Minibinder substitutions against an Amycolatopsis peptidase M41 domain-containing protein

Target sequence: MAKYTDEEAATLALAAHEVGHAMVCREYGLKVLGVWIRSDAGQMDHADPDMTNQAQVDGALAVFFGGLEAGAMWAQRNVGMWRGEAMRWSKKCSESDLGHYAKLRRQGSLSQAKHQDMARRVIRGNWGRIDRLAKKLAADGQLSGRHFT

Starting binder sequence: MDETLVLLLSRAEAREAREIVASINSSSQRLVPLGGDDDSDDPDDLFFYAVVGDPSPEDLRILEAKLKERFGKFGVVVVFMPKEIVEDYLRR

Here is the predicted structure of the unmutated complex.
């Protein structure tokens, strides 16, 4: 029997996606204002980066990959996908994130590969916490920013 | 709106997508890395690619449909971006 129904998997993957954004914010000093999910939509809000602080600007750009990388990790751990499949699977929830990144990437000082690597390292290094918070988010519908200080 | 398609693909997926882009039109449409760089230590990393060569709106609709069909359920993200922004990135 599958570990999760399709509906449960979709909700947990979406929750992991949003928590992934928030965890990247935490790593790069961007204040998380809150994280919310409903049936088929999620949102993470954070304070704007200090545009005179290049590390925060590049961190904010890496945040756009946080959902993609967390969703892919979720698929690897819970569905048994290998990374290439998991990345393709995760990007279906990431169109808005990636469109925003594409429009804003010139604000940063680093390559796209580096921004993506920044997010990936945060997701890999914090997976246990992301997994637990994704379950809490799915159950409660929201997380306050205090979880990401 | 004067937009073109931007795709998020691995290098291997981009090779396939390039063939699809070339197949839809007589020759002028190409798929190029946005910002000119798709190098990475991780072969599964995804990069943005843009359709260039002044595609018509009908060409973009056909390309969008074919790319979504080929890459399916876990497939490529297809994003419309203003041509102006795409051109700015390519000049870098």
């Amino acid at each position: 029997m599958a570990k999760y129904t399709d509906e449960e998997a979709a909700t947990l993957a979406l929750a992991a996606h949003e928590v992934g954004h928030a965890m990247v914010c935490r790593e790069y000093g961007l204040k998380v204002l809150g994280v919310w999910i409903r049936s088929d939509a999620g949102q993470m809000d954070h304070a704007d980066p200090d545009m005179t602080n290049q590390a925060q600007v590049d961190g904010a750009l890496a945040v756009f990959f946080g959902g993609l990388e967390a969703g892919a990790m979720w698929a690897q751990r819970n569905v048994g996908m290998w990374r290439g499949e998991a990345m393709r699977w995760s990007k279906k929830c990431s169109e808005s994130d990636l469109g925003h990144y594409a429009k804003l990437r010139r604000q940063g000082s680093l390559s796209q590969a580096k921004h993506q690597d920044m997010a990936r390292r945060v997701i890999r290094g914090n997976w246990g916490r992301i997994d637990r918070l994704a379950k809490k988010l799915a159950a409660d519908g929201q997380l306050s920013g205090r979880h990401f200080t | 709106m004067d937009e073109t398609l931007v795709l998020l693909l691995s290098r291997a997926e981009a090779r396939e997508a390039r063939e699809i882009v070339a197949s839809i039109n007589s020759s002028s449409q190409r798929l190029v890395p946005l910002g000119g760089d798709d190098d990475s230590d991780d072969p599964d990393d995804l990069f943005f690619y843009a359709v260039v060569g002044d595609p018509s709106p009908e060409d973009l609709r056909i390309l969008e449909a074919k790319l979504k069909e080929r890459f399916g359920k876990f497939g490529v993200v297809v994003v419309f971006m203003p041509k102006e922004i795409v051109e700015d990135y390519l000049r870098r």

All structures here are predicted, and each outcome comes from comparing computed interfaces rather than from measurement.

Round 1. The loop substitution p.Leu46Lys makes a poorer predicted binder than the starting design and is dropped. It trades a hydrophobic side chain for a positive one, but neither version is placed reliably on the target, so contacts cannot explain the loss.

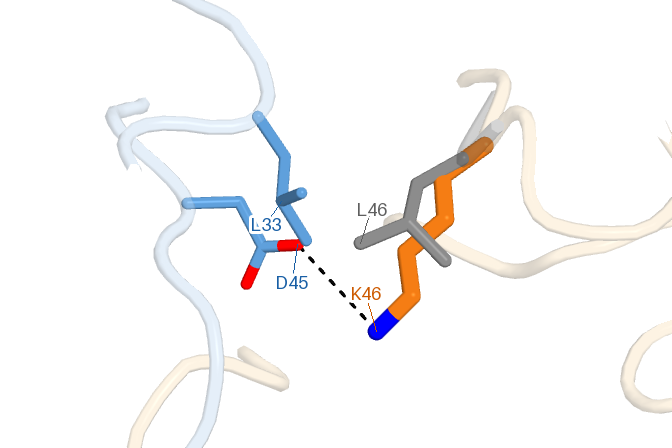
p.Leu46Lys, with the old binder overlaid on the new pose, the old side chain in gray, the new one in orange and target Leu33 and Asp45 in blue. The close-ups each come from a single predicted structure, whose polar contacts are dashed; the text follows the consensus of the predictions, so the two can differ.

Round 2. In another loop, p.Lys73Leu is predicted to destabilize the complex, so the starting design stays. Here a positive charge gives way to a hydrophobic group. The binding mode is uncertain before and after, leaving the cause open.

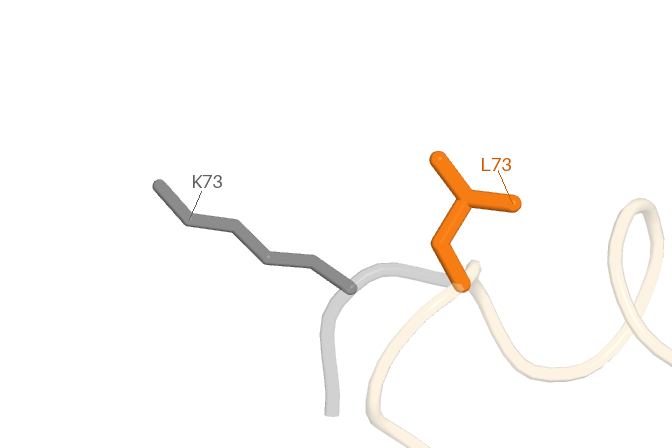
p.Lys73Leu, with the old binder overlaid on the new pose and no target residue near enough to draw.

Round 3. With p.Tyr89Ile, in the third helix, predicted binding is about the same, and tyrosine is retained. Exchanging its ring and hydroxyl for a branched aliphatic side chain leaves the binder's placement unresolved.

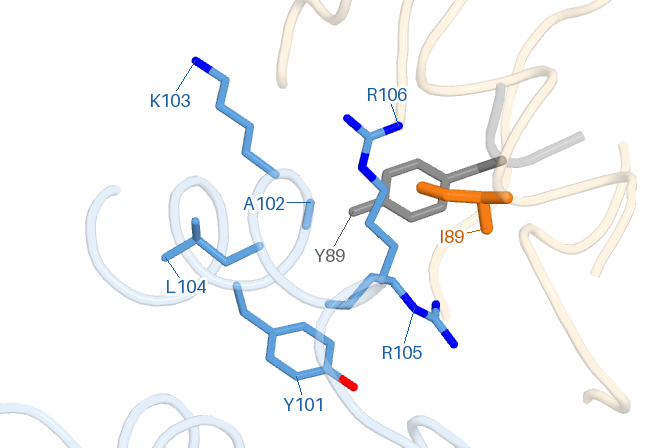
p.Tyr89Ile beside target residues Tyr101 to Arg106.

Round 4. The loop substitution p.Leu34Met leaves the predicted stability of the complex essentially unchanged and is not kept. Methionine is similarly hydrophobic but more flexible, and neither design docks in a dependable way.

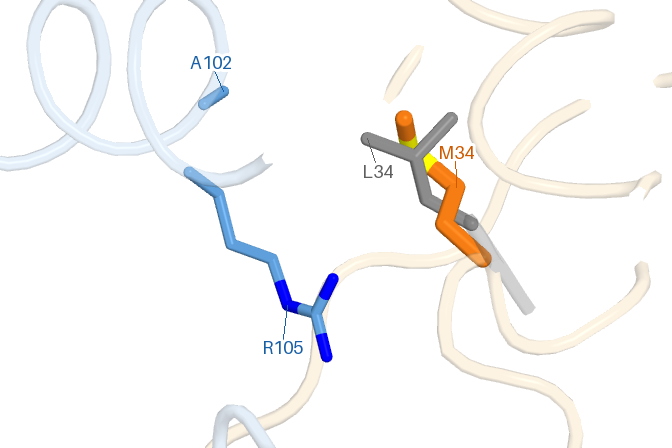
p.Leu34Met with target Ala102 and Arg105.

Round 5. Introducing p.Gly75Glu into a loop gives a poorer predicted binder, and glycine stays. Glutamate adds charge and restricts the backbone, but without a trustworthy model of either complex, neither effect can be singled out.

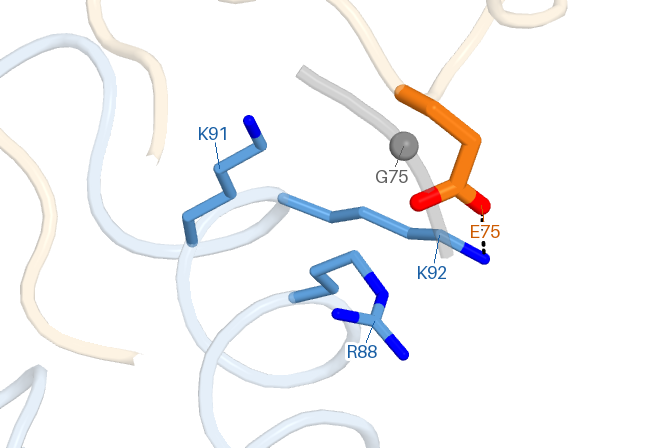
p.Gly75Glu near target Arg88, Lys91 and Lys92.

Round 6. In the same loop, p.Phe74Asp yields a far better predicted binder, which becomes the best design so far. The binder now adopts a credible pose, in which Asp74 only grazes target Arg88, Lys91 and Lys92. A carboxylate plausibly suits this basic patch, although such light contact does not fully explain so large a gain.

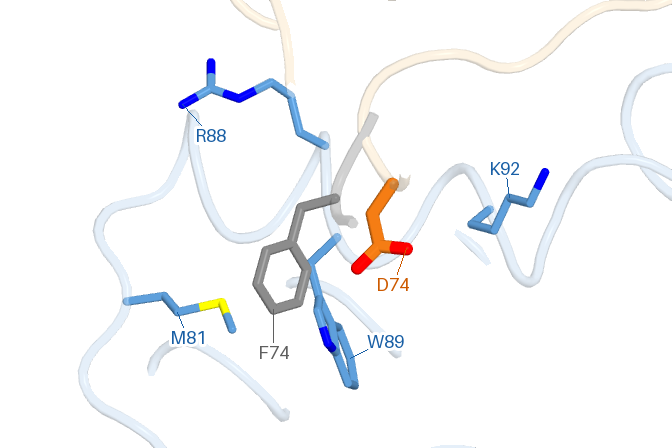
p.Phe74Asp with target Met81, Arg88, Trp89 and Lys92.

Round 7. On the third strand, p.Phe48His is predicted to destabilize the complex greatly and is discarded. Binder Phe48 rests against target Leu98, Tyr101, Ala102 and Gln112, whereas with histidine the whole pose becomes uncertain. This mostly nonpolar surface probably needs a larger, more hydrophobic ring than histidine offers.

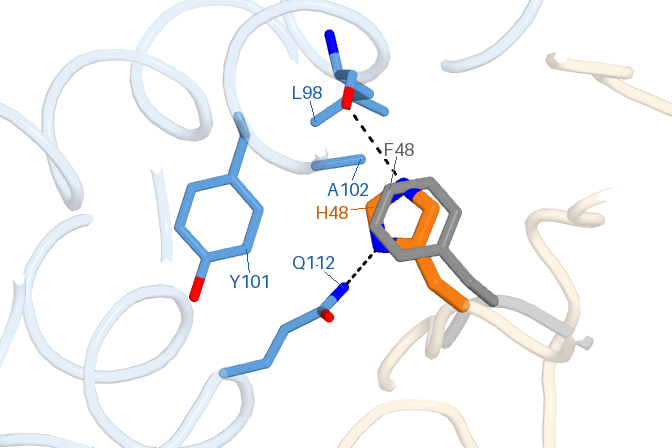
p.Phe48His with target Leu98, Tyr101, Ala102 and Gln112.

Round 8. A much poorer predicted binder results from p.Val79His, on the fourth strand, so valine remains. Binder Val79 makes only marginal contact with target Gly99, yet the histidine variant has no reliable placement. A bulkier, more polar ring may not fit where the strand approaches the target helix.

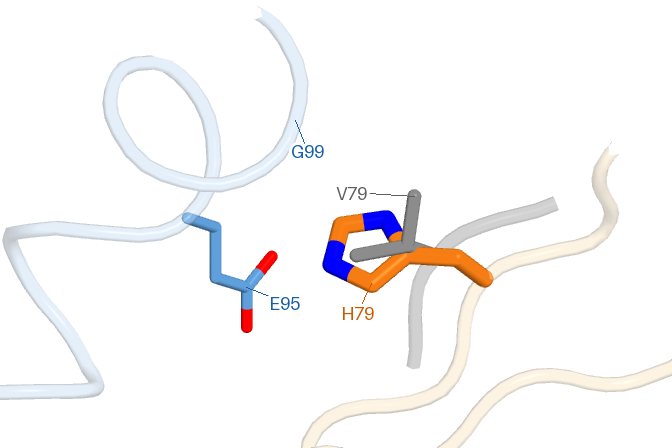
p.Val79His beside target Glu95 and Gly99.

Round 9. On the same strand, p.Val77Ala is predicted to stabilize the complex and joins Asp74 in the best design so far. Valine lies against target Lys91, Lys92 and Glu95. Alanine keeps the Lys91 and Glu95 contacts, and the backbone of binder Val78 gains a hydrogen bond to target Glu95. The smaller side chain may let the strand settle closer to the helix.

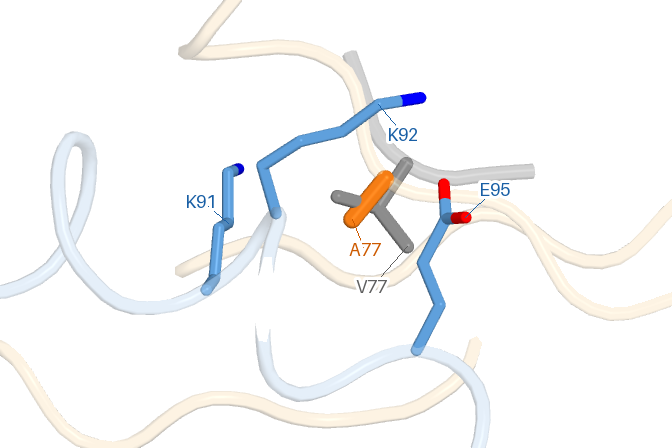
p.Val77Ala with target Lys91, Lys92 and Glu95.

Round 10. The loop reversion p.Asp74Phe makes little difference to predicted binding, so Asp74 is carried forward. Phenylalanine leans on target Trp89, replacing aspartate's glancing contacts with target Arg88, Lys91 and Lys92. The charge that helps in round 6 is therefore dispensable with binder Ala77 present, perhaps because the strand now holds the pose well enough without it.

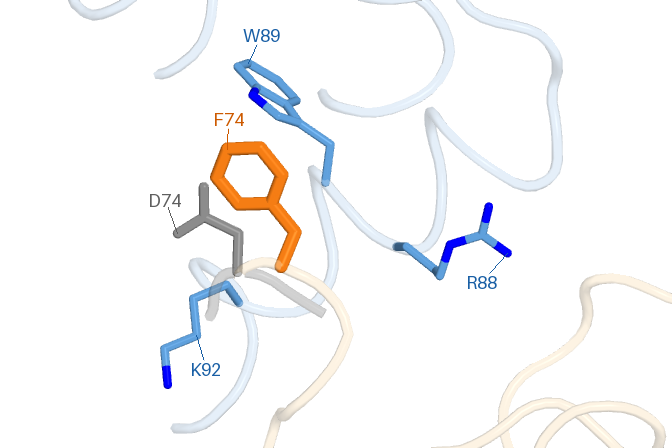
p.Asp74Phe near target Arg88, Trp89 and Lys92.

Round 11. The fourth-strand substitution p.Val78Ala gives a comparable predicted binder and is not adopted. Both residues hydrogen-bond to target Glu95 through the backbone, which likely explains why trimming the side chain matters so little.

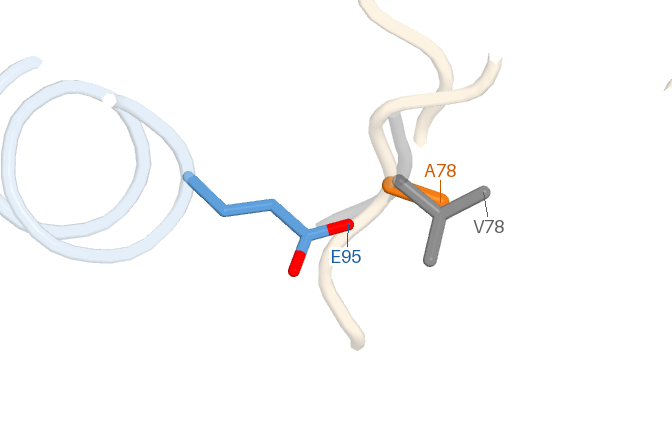
p.Val78Ala beside target Glu95.

Round 12. At the binder's C-terminus, p.Arg92Glu is predicted to be roughly neutral for the complex, and arginine stays. Arg92 lies against target Arg106 despite their like charges. Glutamate removes that repulsion but scarcely reaches Arg106, and binder Asp88 loses its salt bridge to the same residue, so benefit and cost may cancel.

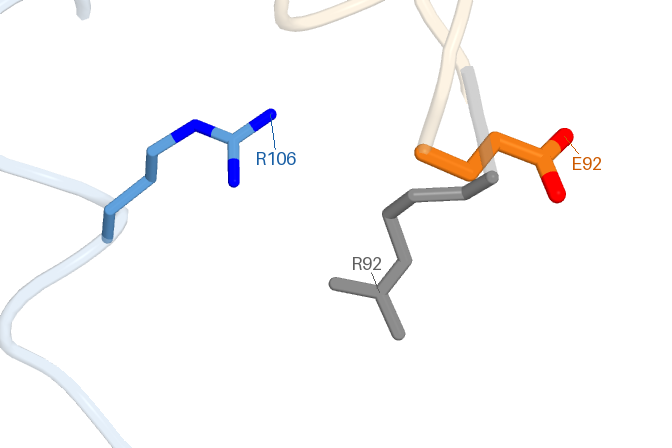
p.Arg92Glu beside target Arg106.

Round 13. On the first strand, p.Leu8Phe produces a far poorer predicted binder and is rejected. Either residue contacts target Leu98 and makes a backbone hydrogen bond to target Lys91, so the differences lie elsewhere. Binder Glu13 and Asp44 lose their salt bridges to target Arg88 and Arg83, respectively. Binder Asp45 pairs with Arg83 instead, while binder Asp44 and Asp74 pick up contacts with target Gly84 and Lys92, respectively. The larger ring seems to shift the interface into a less favorable arrangement.

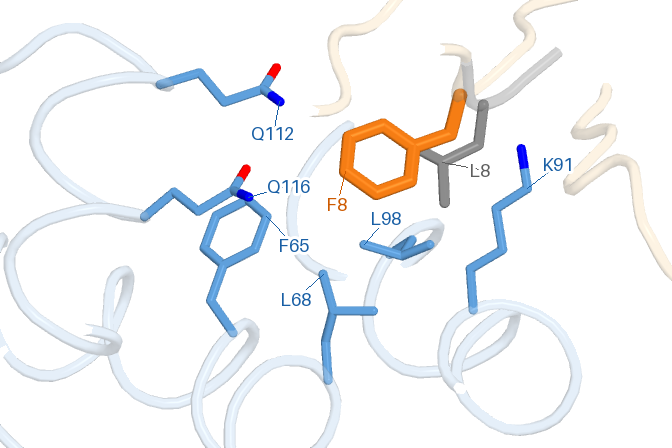
p.Leu8Phe among target Phe65, Leu68, Lys91, Leu98, Gln112 and Gln116.

Round 14. The fourth-strand substitution p.Met81Leu is predicted to stabilize the complex and enters the best design so far. Methionine touches target Ala102, while leucine reaches both Ala102 and Lys103. Its branched shape may fit better against the alanine methyl group and the aliphatic part of the lysine.

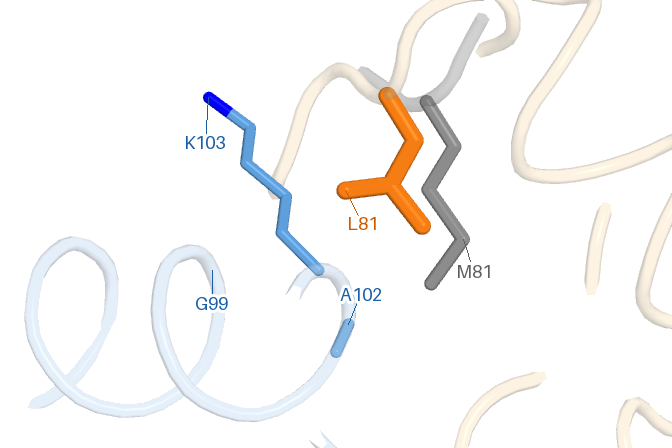
p.Met81Leu with target Gly99, Ala102 and Lys103.

Round 15. At the same position, p.Leu81Trp is predicted to destabilize the complex severely, so leucine is kept. Tryptophan retains the contact with target Ala102 but not Lys103. Binder Phe48 and Val79 also part from target Tyr101 and Gly99, respectively, and the hydrogen bond from binder Val78 to target Glu95 disappears. The indole is probably too bulky and pries the sheet away from the helix.

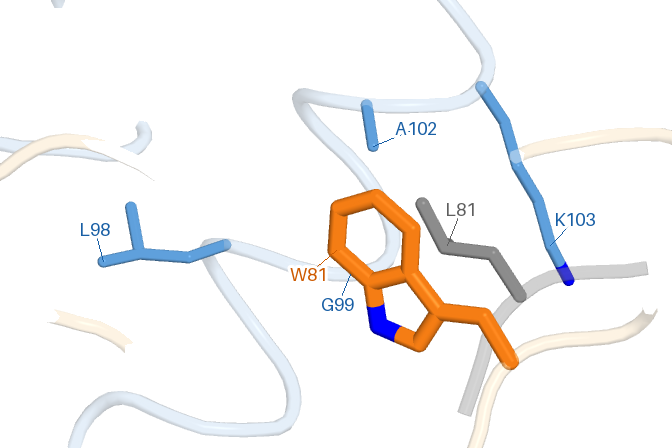
p.Leu81Trp with target Leu98, Gly99, Ala102 and Lys103.

The best design overall combines p.Phe74Asp, p.Val77Ala and p.Met81Leu. It is a far better predicted binder than the starting design, and its interface is modelled with confidence.

Final binder sequence: MDETLVLLLSRAEAREAREIVASINSSSQRLVPLGGDDDSDDPDDLFFYAVVGDPSPEDLRILEAKLKERFGKDGVAVVFLPKEIVEDYLRR

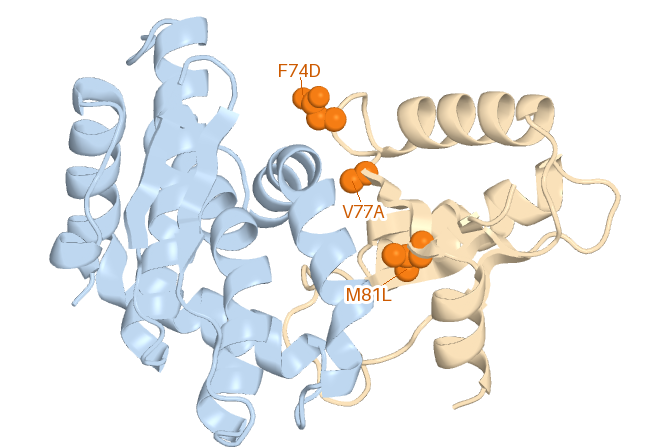
The whole final complex, with the target in pale blue, the binder in pale orange and the side chains that differ from the start as orange spheres.

Against this target, the predictions favor a binder whose strands lie close along the helical surface from target Lys91 to Lys103. Binder Phe48 and Leu8 cover target Leu98, and the fourth strand does best with compact nonpolar side chains: alanine at 77, valine at 79 and leucine at 81. Position 78 bonds to target Glu95 through its backbone and accepts valine or alanine. Aspartate at 74 is favored in the starting design, but phenylalanine does about as well once Ala77 is present.

Around this core, the final model pairs acidic binder residues with basic target ones: Glu13 with Arg88 and Lys91, Asp42 and Asp44 with Arg83, Asp42 and Asp45 with Arg120, and Asp88 with Arg106. None of these acidic positions is tested directly. Binder Leu46 and Tyr89 add packing against target Leu68 and Ala102, respectively. The predictions argue most strongly against histidine at binder positions 48 and 79, phenylalanine at 8 and tryptophan at 81, and so favor hydrophobic side chains that fill the core without crowding it.